# Around a Tryptophan: A Minibinder for a Plant Reverse Transcriptase Zinc-Binding Domain

Let us begin with a tryptophan. It sits on the target among leucines, tyrosines and phenylalanines, with arginines close by, so a binder here has to satisfy both oily surface and positive charge. The target is a reverse transcriptase zinc-binding domain-containing protein from *Hibiscus syriacus*, possibly only one domain of it. The binder is a 91-residue minibinder.

Target sequence: MVILDRLPTKDRLVRFGLAIDNVCGLCASSSESRDHLFVECCFAKEVWDIVLTSCGVCYTLTNWEDLFNWLIANLKDKSLRIRILRLAWTGMLYSVWEERNHRLFRRSSRSVDALVNSIKLVVRVKLSRYGKPRIDDVNRQLCLNWGLF

Starting binder sequence: QDARSEVAEAMADIIQRLERSGNPGLAEFLREEAREFLAERPSEDYMEELAAKIRRYEDSGSAKDLVEIASYMYDEAFGKFLQELELDLIQ

That tryptophan is the target's Trp97. In the starting design, three residues on the binder's helix 4 packed against it or bonded to it: Ser71, Tyr74 and Asp75, with Phe78 packing there too. Helix 2 covered a neighboring patch, where binder Phe29 met target Pro8, Leu13 and Phe16, and binder Glu33 formed a salt bridge with target Arg6.

Everything that follows, structures and binding effects alike, came from computation; nothing was measured. Each candidate was compared with the working design, meaning the best one so far.

## 1. E36D + L89F

It was through E36D + L89F that the binder was modified, and its predicted affinity for the target held steady. The working design stayed as it was. On helix 2, Glu36 had packed on target Arg6; Asp36 formed a salt bridge with it instead. Near the end of helix 4, Phe89 kept Leu89's backbone hydrogen bond to Arg86 and its packing on Arg86 and Trp89, and added Leu75. Arg6 already had a salt-bridge partner in Glu33, which may be why a second acid brought no visible gain.

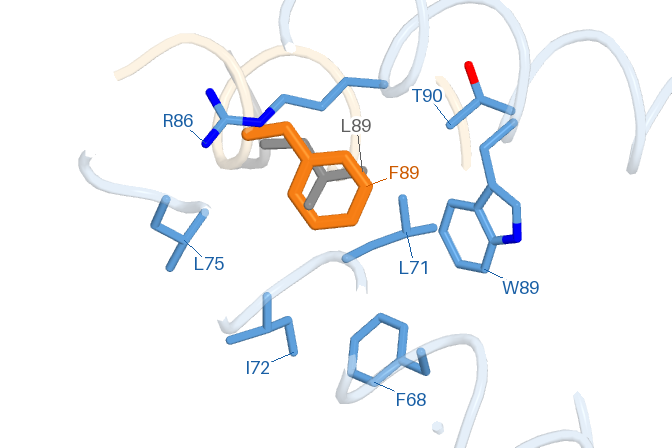
Close-up of L89F, with the old side chain in gray, the new one in orange, and target residues Phe68, Leu71, Ile72, Leu75, Arg86, Trp89 and Thr90 in blue. Each close-up shows one of several predicted models, with close polar atoms joined by dashes; the text counts only contacts that most of the models share.

## 2. G25K + L82N

Binding was evaluated computationally for G25K + L82N, which was predicted to hurt it. The working design was kept. Leu82, on helix 4, had packed on target Leu93 and Tyr94. Asn82 gave up both, packing on Thr90 and hydrogen-bonding to its backbone through the side chain. Position 25, on helix 2, only brushed Phe16 before and after. A short polar side chain probably suits this oily spot poorly, though the pair was never separated and Lys25 may have contributed.

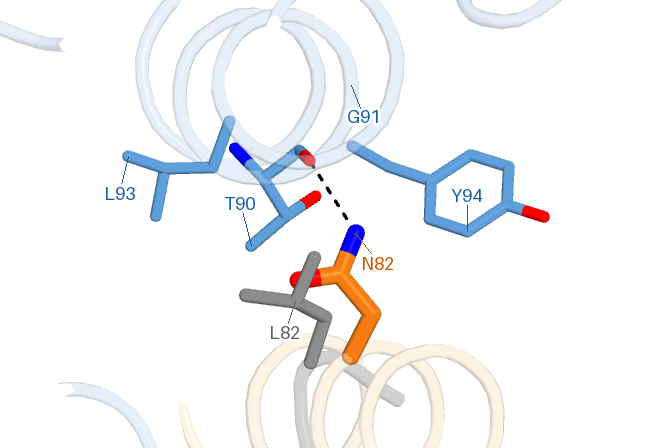
Close-up of L82N beside target residues Thr90, Gly91, Leu93 and Tyr94.

## 3. E36F + D88G

The E36F + D88G mutant was predicted to bind the target more avidly than the working design, and it took that design's place. Glu36 had packed on target Arg6, and so did Phe36. The change was in character: a charged side chain gave way to a large nonpolar one, which may cover the arginine's long carbon chain better. Residue 88, on helix 4, had no lasting contact with the target as aspartate or as glycine. Its share of the gain is unknown.

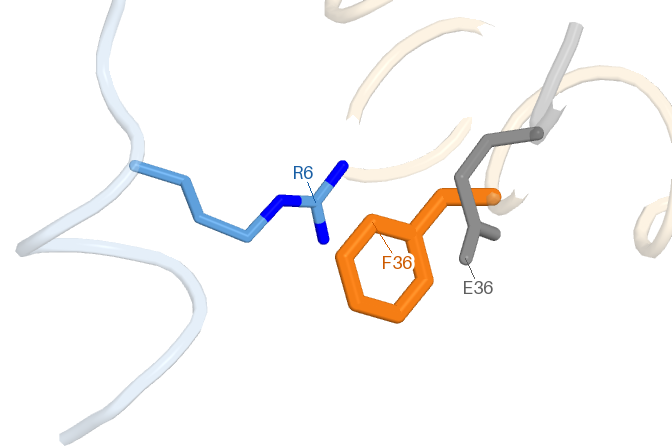
Close-up of E36F beside target residue Arg6.

## 4. V67M

With V67M introduced, the computed verdict for binding was improvement, and the mutation was carried forward. Position 67 lies on helix 4, facing the target. Val67 had packed on Leu13, Ile20 and Phe105; Met67 kept all three and added Leu104 and Lys10. The likely reason is length: a longer nonpolar side chain can fill more of this mostly oily pocket than valine can.

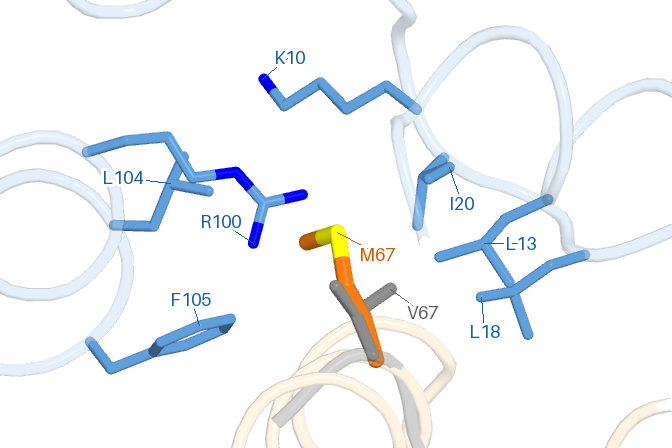
Close-up of V67M beside target residues Lys10, Leu13, Leu18, Ile20, Arg100, Leu104 and Phe105.

## 5. M67K

The M67K variant, set against the working design, was predicted to be a far weaker binder of the target. Met67 stayed. The methionine had been packed among Lys10, Leu13, Ile20, Leu104 and Phe105. With lysine there, the model could not place the binder reliably, so there are no new contacts worth reading. The plausible culprit is charge: Lys67 would bring a positive group into an oily pocket that already has the target's Lys10 at its edge.

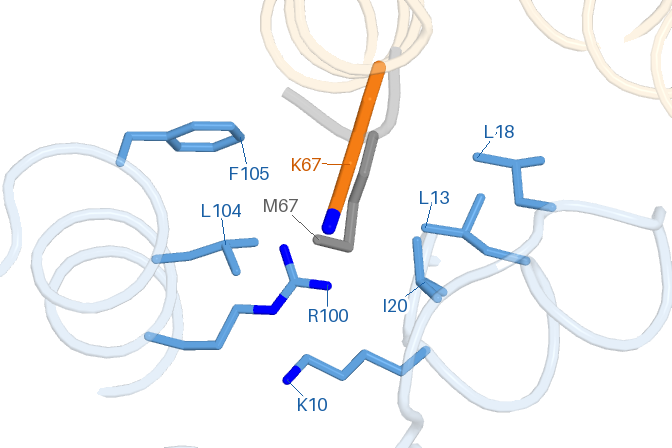
Close-up of M67K beside target residues Lys10, Leu13, Leu18, Ile20, Arg100, Leu104 and Phe105.

## 6. N23M

Predicted affinity for the N23M variant went up, and the mutation joined the working design. Residue 23 sits in the loop before helix 2. Asn23 had only grazed target Gly17, whereas Met23 packed against it. Glycine has no side chain to offer, so a long nonpolar residue on the binder's side probably supplies the contact that asparagine could not.

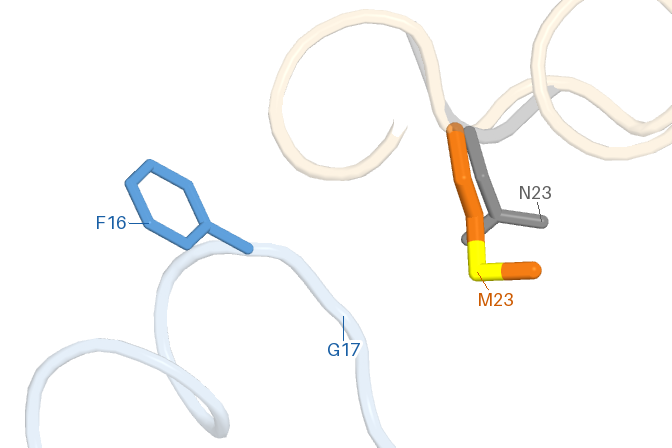
Close-up of N23M beside target residues Phe16 and Gly17.

## 7. A63P + Q83E

It was through A63P + Q83E that the binder was modified, and its predicted affinity for the target held steady. Neither mutation was kept. Ala63 had packed on target Leu18 and Ala19, and Pro63 did the same. Proline often disrupts helices, but this position is near the start of helix 4, where it is usually tolerated. Further along that helix, Gln83 had no lasting contact, and Glu83 came only marginally near Arg129 and Tyr130.

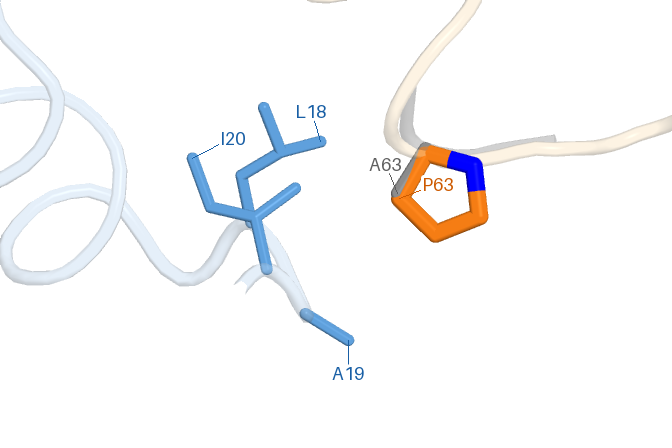
Close-up of A63P beside target residues Leu18, Ala19 and Ile20.

## 8. F37M + A63P

Binding was evaluated computationally for F37M + A63P, which was predicted neither to help nor to hurt it. The working design was unchanged. Pro63 again packed on Leu18 and Ala19, just as Ala63 had. Position 37, on helix 2, had no lasting contact with the target as phenylalanine or as methionine. With the interface so little altered, a level result is no surprise.

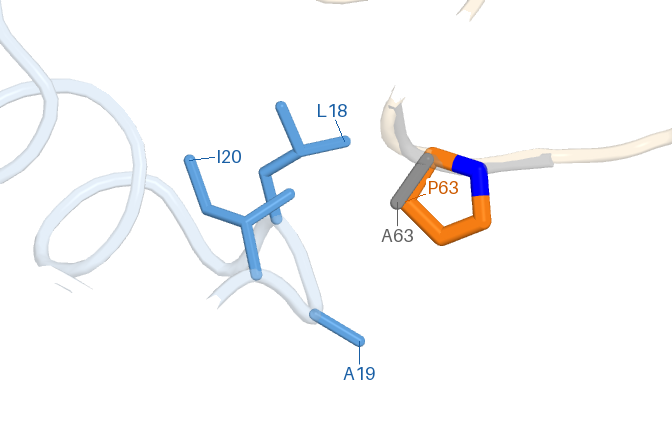
Close-up of A63P, this time made alongside F37M, beside target residues Leu18, Ala19 and Ile20.

## 9. L26Y + F36I

The L26Y + F36I mutant was predicted to bind the target just as the working design did, so it was not adopted. On helix 2, Leu26 had packed on target Phe16. Tyr26 kept that, added Leu13 and Leu18, and gained a backbone-to-backbone hydrogen bond with Phe16. Ile36 packed on Arg6 as Phe36 had. Elsewhere, Phe29 lost Pro8 and Ala63 lost Ala19, and these losses may have offset the new contacts.

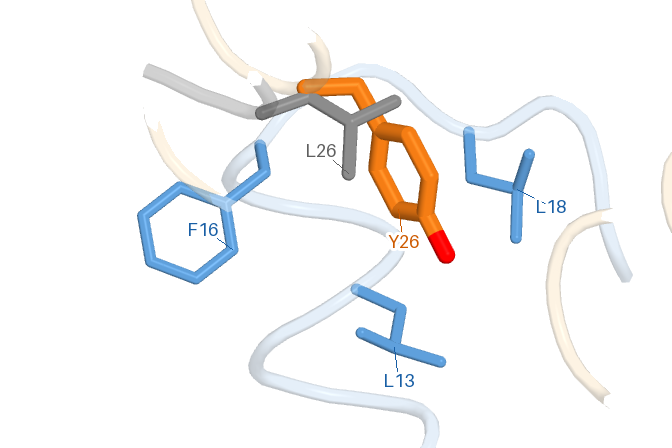
Close-up of L26Y beside target residues Leu13, Phe16 and Leu18.

## 10. L26P + F81Y

With L26P + F81Y introduced, the computed verdict for binding was severe impairment, and the working design stood. Pro26 still packed on target Phe16 and also touched Gly17 and Leu18. On helix 4, Phe81 had packed on Met1 and Ile3; Tyr81 kept only Ile3. Nearby, Met23 lost Gly17, Phe29 lost Pro8 and Ala63 lost Leu18. These contacts do not fully explain so large a drop, and the two mutations cannot be told apart.

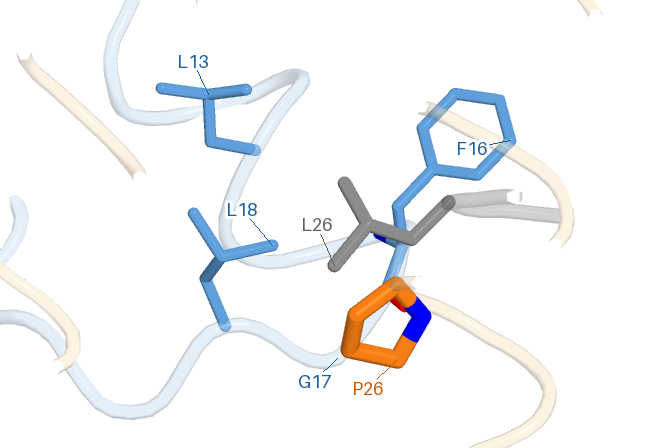
Close-up of L26P beside target residues Leu13, Phe16, Gly17 and Leu18.

## 11. G25E

The G25E variant, set against the working design, was predicted to be an equivalent binder of the target, and Gly25 was retained. This is the helix 2 position beside target Phe16. Glycine had hardly touched that ring, while Glu25 packed on it. A charged side chain gains little from an oily neighbor, which may be why the extra contact did not register.

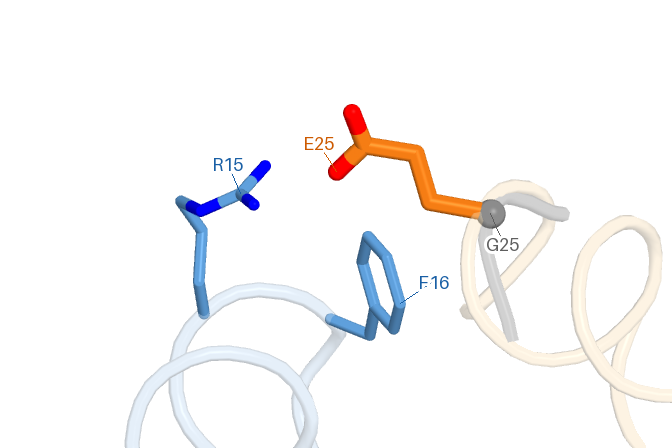
Close-up of G25E beside target residues Arg15 and Phe16.

## 12. L82R

Predicted affinity for the L82R variant stayed the same, and Leu82 remained in place. The leucine had packed on target Leu93 and Tyr94; Arg82 kept Tyr94 alone. Asp75 exchanged its hydrogen bond to Tyr94 for one to Asn101, and Ser71 no longer packed on Trp97. Arginine is polar at its tip but has a long carbon chain, which could preserve some of the leucine's oily contact.

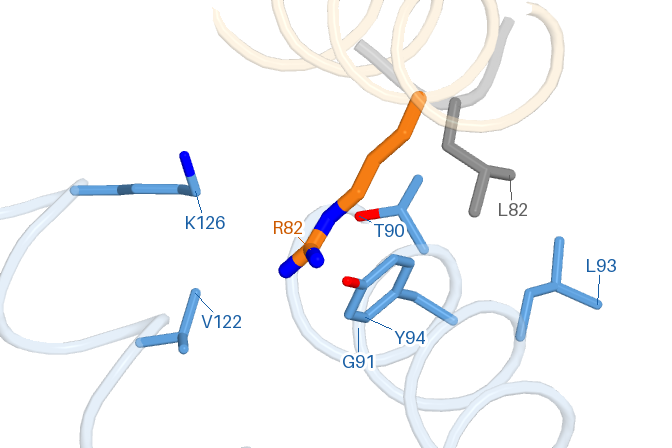
Close-up of L82R beside target residues Thr90, Gly91, Leu93, Tyr94, Val122 and Lys126.

## 13. F36Y

It was through F36Y that the binder was modified, and its predicted affinity for the target held steady. Phe36 was kept. Both rings packed on target Arg6, and no other contact changed. The two side chains differ by a single hydroxyl, which found no recorded partner on the target, so there was little to shift the balance.

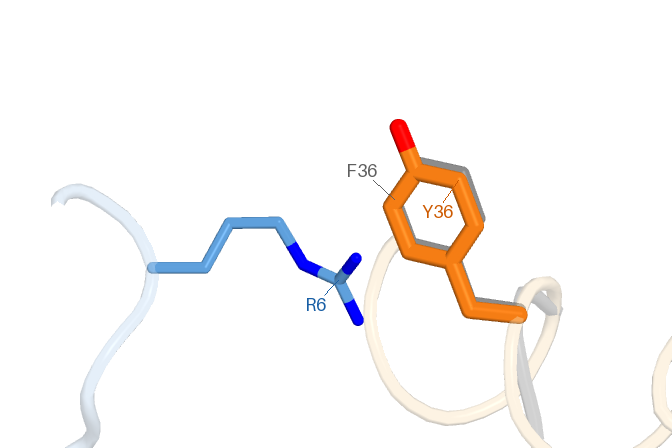
Close-up of F36Y beside target residue Arg6.

## 14. E33L

Binding was evaluated computationally for E33L, which was predicted neither to help nor to hurt it. Glu33 stayed. On helix 2, that glutamate had formed the salt bridge with target Arg6; Leu33 packed on Pro8 instead. The neighboring Glu32 then made its own salt bridge with Arg6, and Phe29 packed there too. Arg6 thus kept an acidic partner, which probably explains why losing Glu33 cost so little.

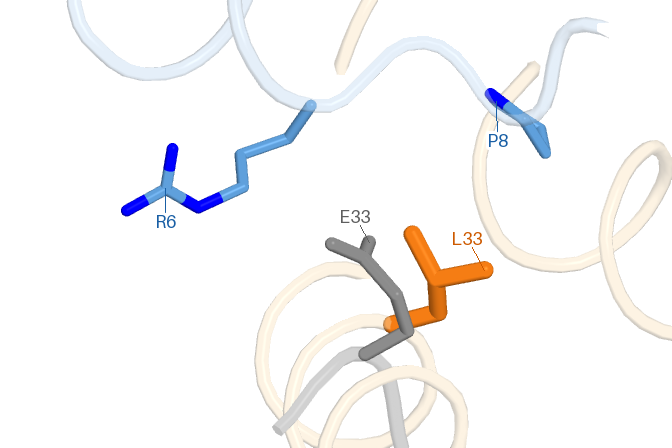
Close-up of E33L beside target residues Arg6 and Pro8.

## 15. F78L

The F78L mutant was predicted to bind the target less avidly than the working design, which was left alone. Phe78, on helix 4, had packed on five target residues: Leu4, Phe38, Leu93, Tyr94 and Trp97. Leu78 held only Tyr94 and Trp97. Ser71 and Tyr74 also stopped packing on Trp97. Leucine is oily enough for the site, but it is smaller than phenylalanine and has no ring, so it probably left space unfilled.

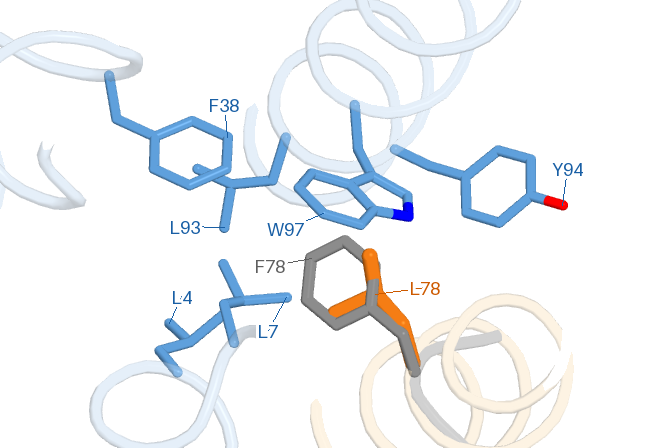
Close-up of F78L beside target residues Leu4, Leu7, Phe38, Leu93, Tyr94 and Trp97.

## 16. E33W

With E33W introduced, the computed verdict for binding was impairment, and Glu33 was retained. Trp33 packed on target Ile3 and Arg6, and Glu32 again took over the salt bridge with Arg6. Yet Phe36 lost its packing on Arg6, Ser71 lost Trp97, and Asp75 lost its hydrogen bond to Tyr94. Tryptophan's bulk may have disturbed the surrounding fit, since the smaller leucine was tolerated here.

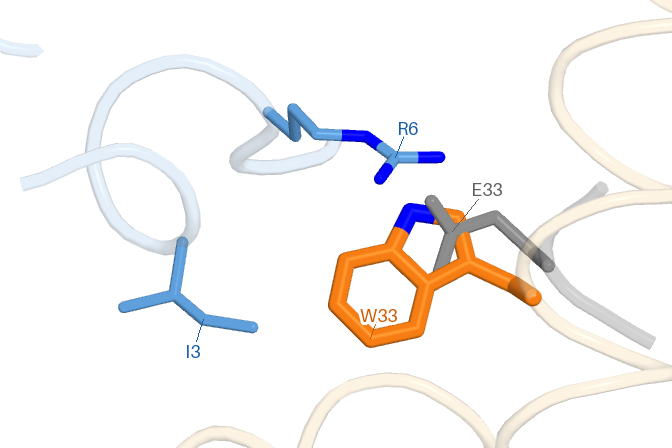
Close-up of E33W beside target residues Ile3 and Arg6.

## 17. F78M

The F78M variant, set against the working design, was predicted to be a weaker binder of the target, so Phe78 stayed. Met78 kept Leu4 and Trp97 but lost Phe38, Leu93 and Tyr94. Asp75 also gave up its hydrogen bond to Tyr94 and formed one to Asn101. Methionine is long and oily but not aromatic; like leucine, it seems unable to replace the broad ring.

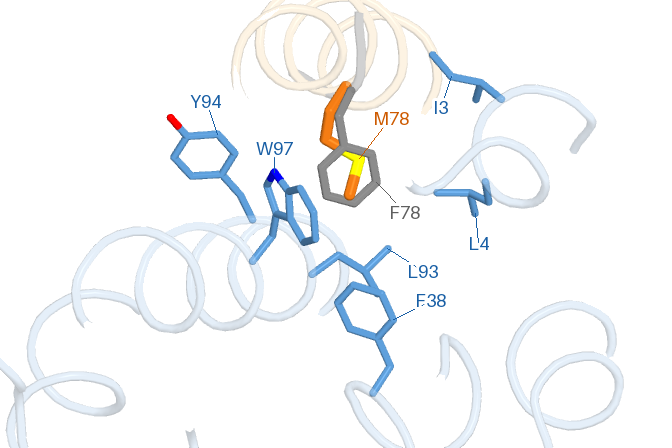
Close-up of F78M beside target residues Ile3, Leu4, Phe38, Leu93, Tyr94 and Trp97.

## 18. M67L

Predicted affinity for the M67L variant stayed the same, and Met67 was kept. Leu67 packed on target Leu13 and Phe105 but lost Lys10, Ile20 and Leu104, while Phe29 gained Arg12. Both side chains are sizeable and nonpolar, which may matter more here than the exact number of neighbors touched.

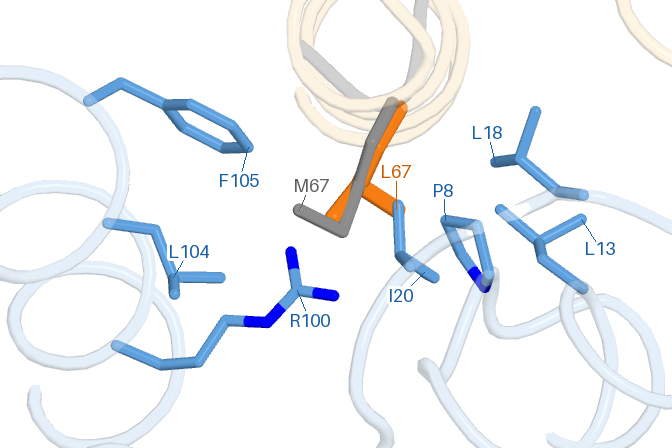
Close-up of M67L beside target residues Pro8, Leu13, Leu18, Ile20, Arg100, Leu104 and Phe105.

## The design that came through

The overall best was the working design set by N23M. It carried N23M + E36F + V67M + D88G relative to the start, and was predicted to bind far better than the starting design.

Final binder sequence: QDARSEVAEAMADIIQRLERSGMPGLAEFLREEARFFLAERPSEDYMEELAAKIRRYEDSGSAKDLMEIASYMYDEAFGKFLQELELGLIQ

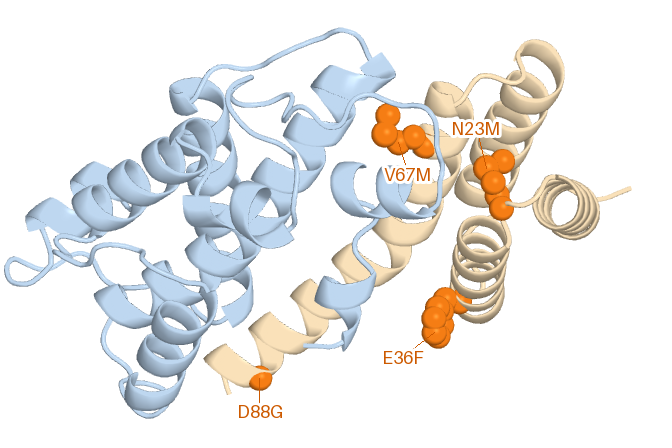
The whole final complex, with the target in pale blue, the binder in pale orange, and the side chains that differ from the start as orange spheres.

## What this target wants from a binder

The predictions favor a binder whose helix 4 lays an oily, partly aromatic face across the target, with helix 2 covering the patch around Arg6 and Phe16.

Position 78 is the clearest case for an aromatic. Phenylalanine spans Leu4, Phe38, Leu93, Tyr94 and Trp97, and both leucine and methionine were predicted to be worse. Position 67 wants a sizeable nonpolar side chain: methionine improved on valine, leucine matched methionine, and lysine was predicted to be ruinous. At position 23, methionine against Gly17 was favored over asparagine.

Around Arg6, the predictions favor an acid on helix 2 and something nonpolar beside it. Glu33 could be replaced by leucine while Glu32 stood in, but tryptophan there was unfavorable. At position 36, phenylalanine and tyrosine looked interchangeable, and isoleucine held level alongside L26Y. Phenylalanine's advantage over glutamate arrived together with D88G, so its own share is unproven.

Some lessons stay tentative. Position 82 accepted arginine, while asparagine fell short only in company with G25K. L26P and F81Y failed badly together, so both deserve caution, though neither can be blamed alone. Tyr74, Ser71 and Asp75 keep polar and packing contacts around Trp97 and its neighbors; they were never mutated, so their importance is inferred from the modelled contacts alone.

What to avoid, then, is positive charge in the pocket around Leu13 and Phe105, a smaller or non-aromatic residue at 78, and excess bulk at 33.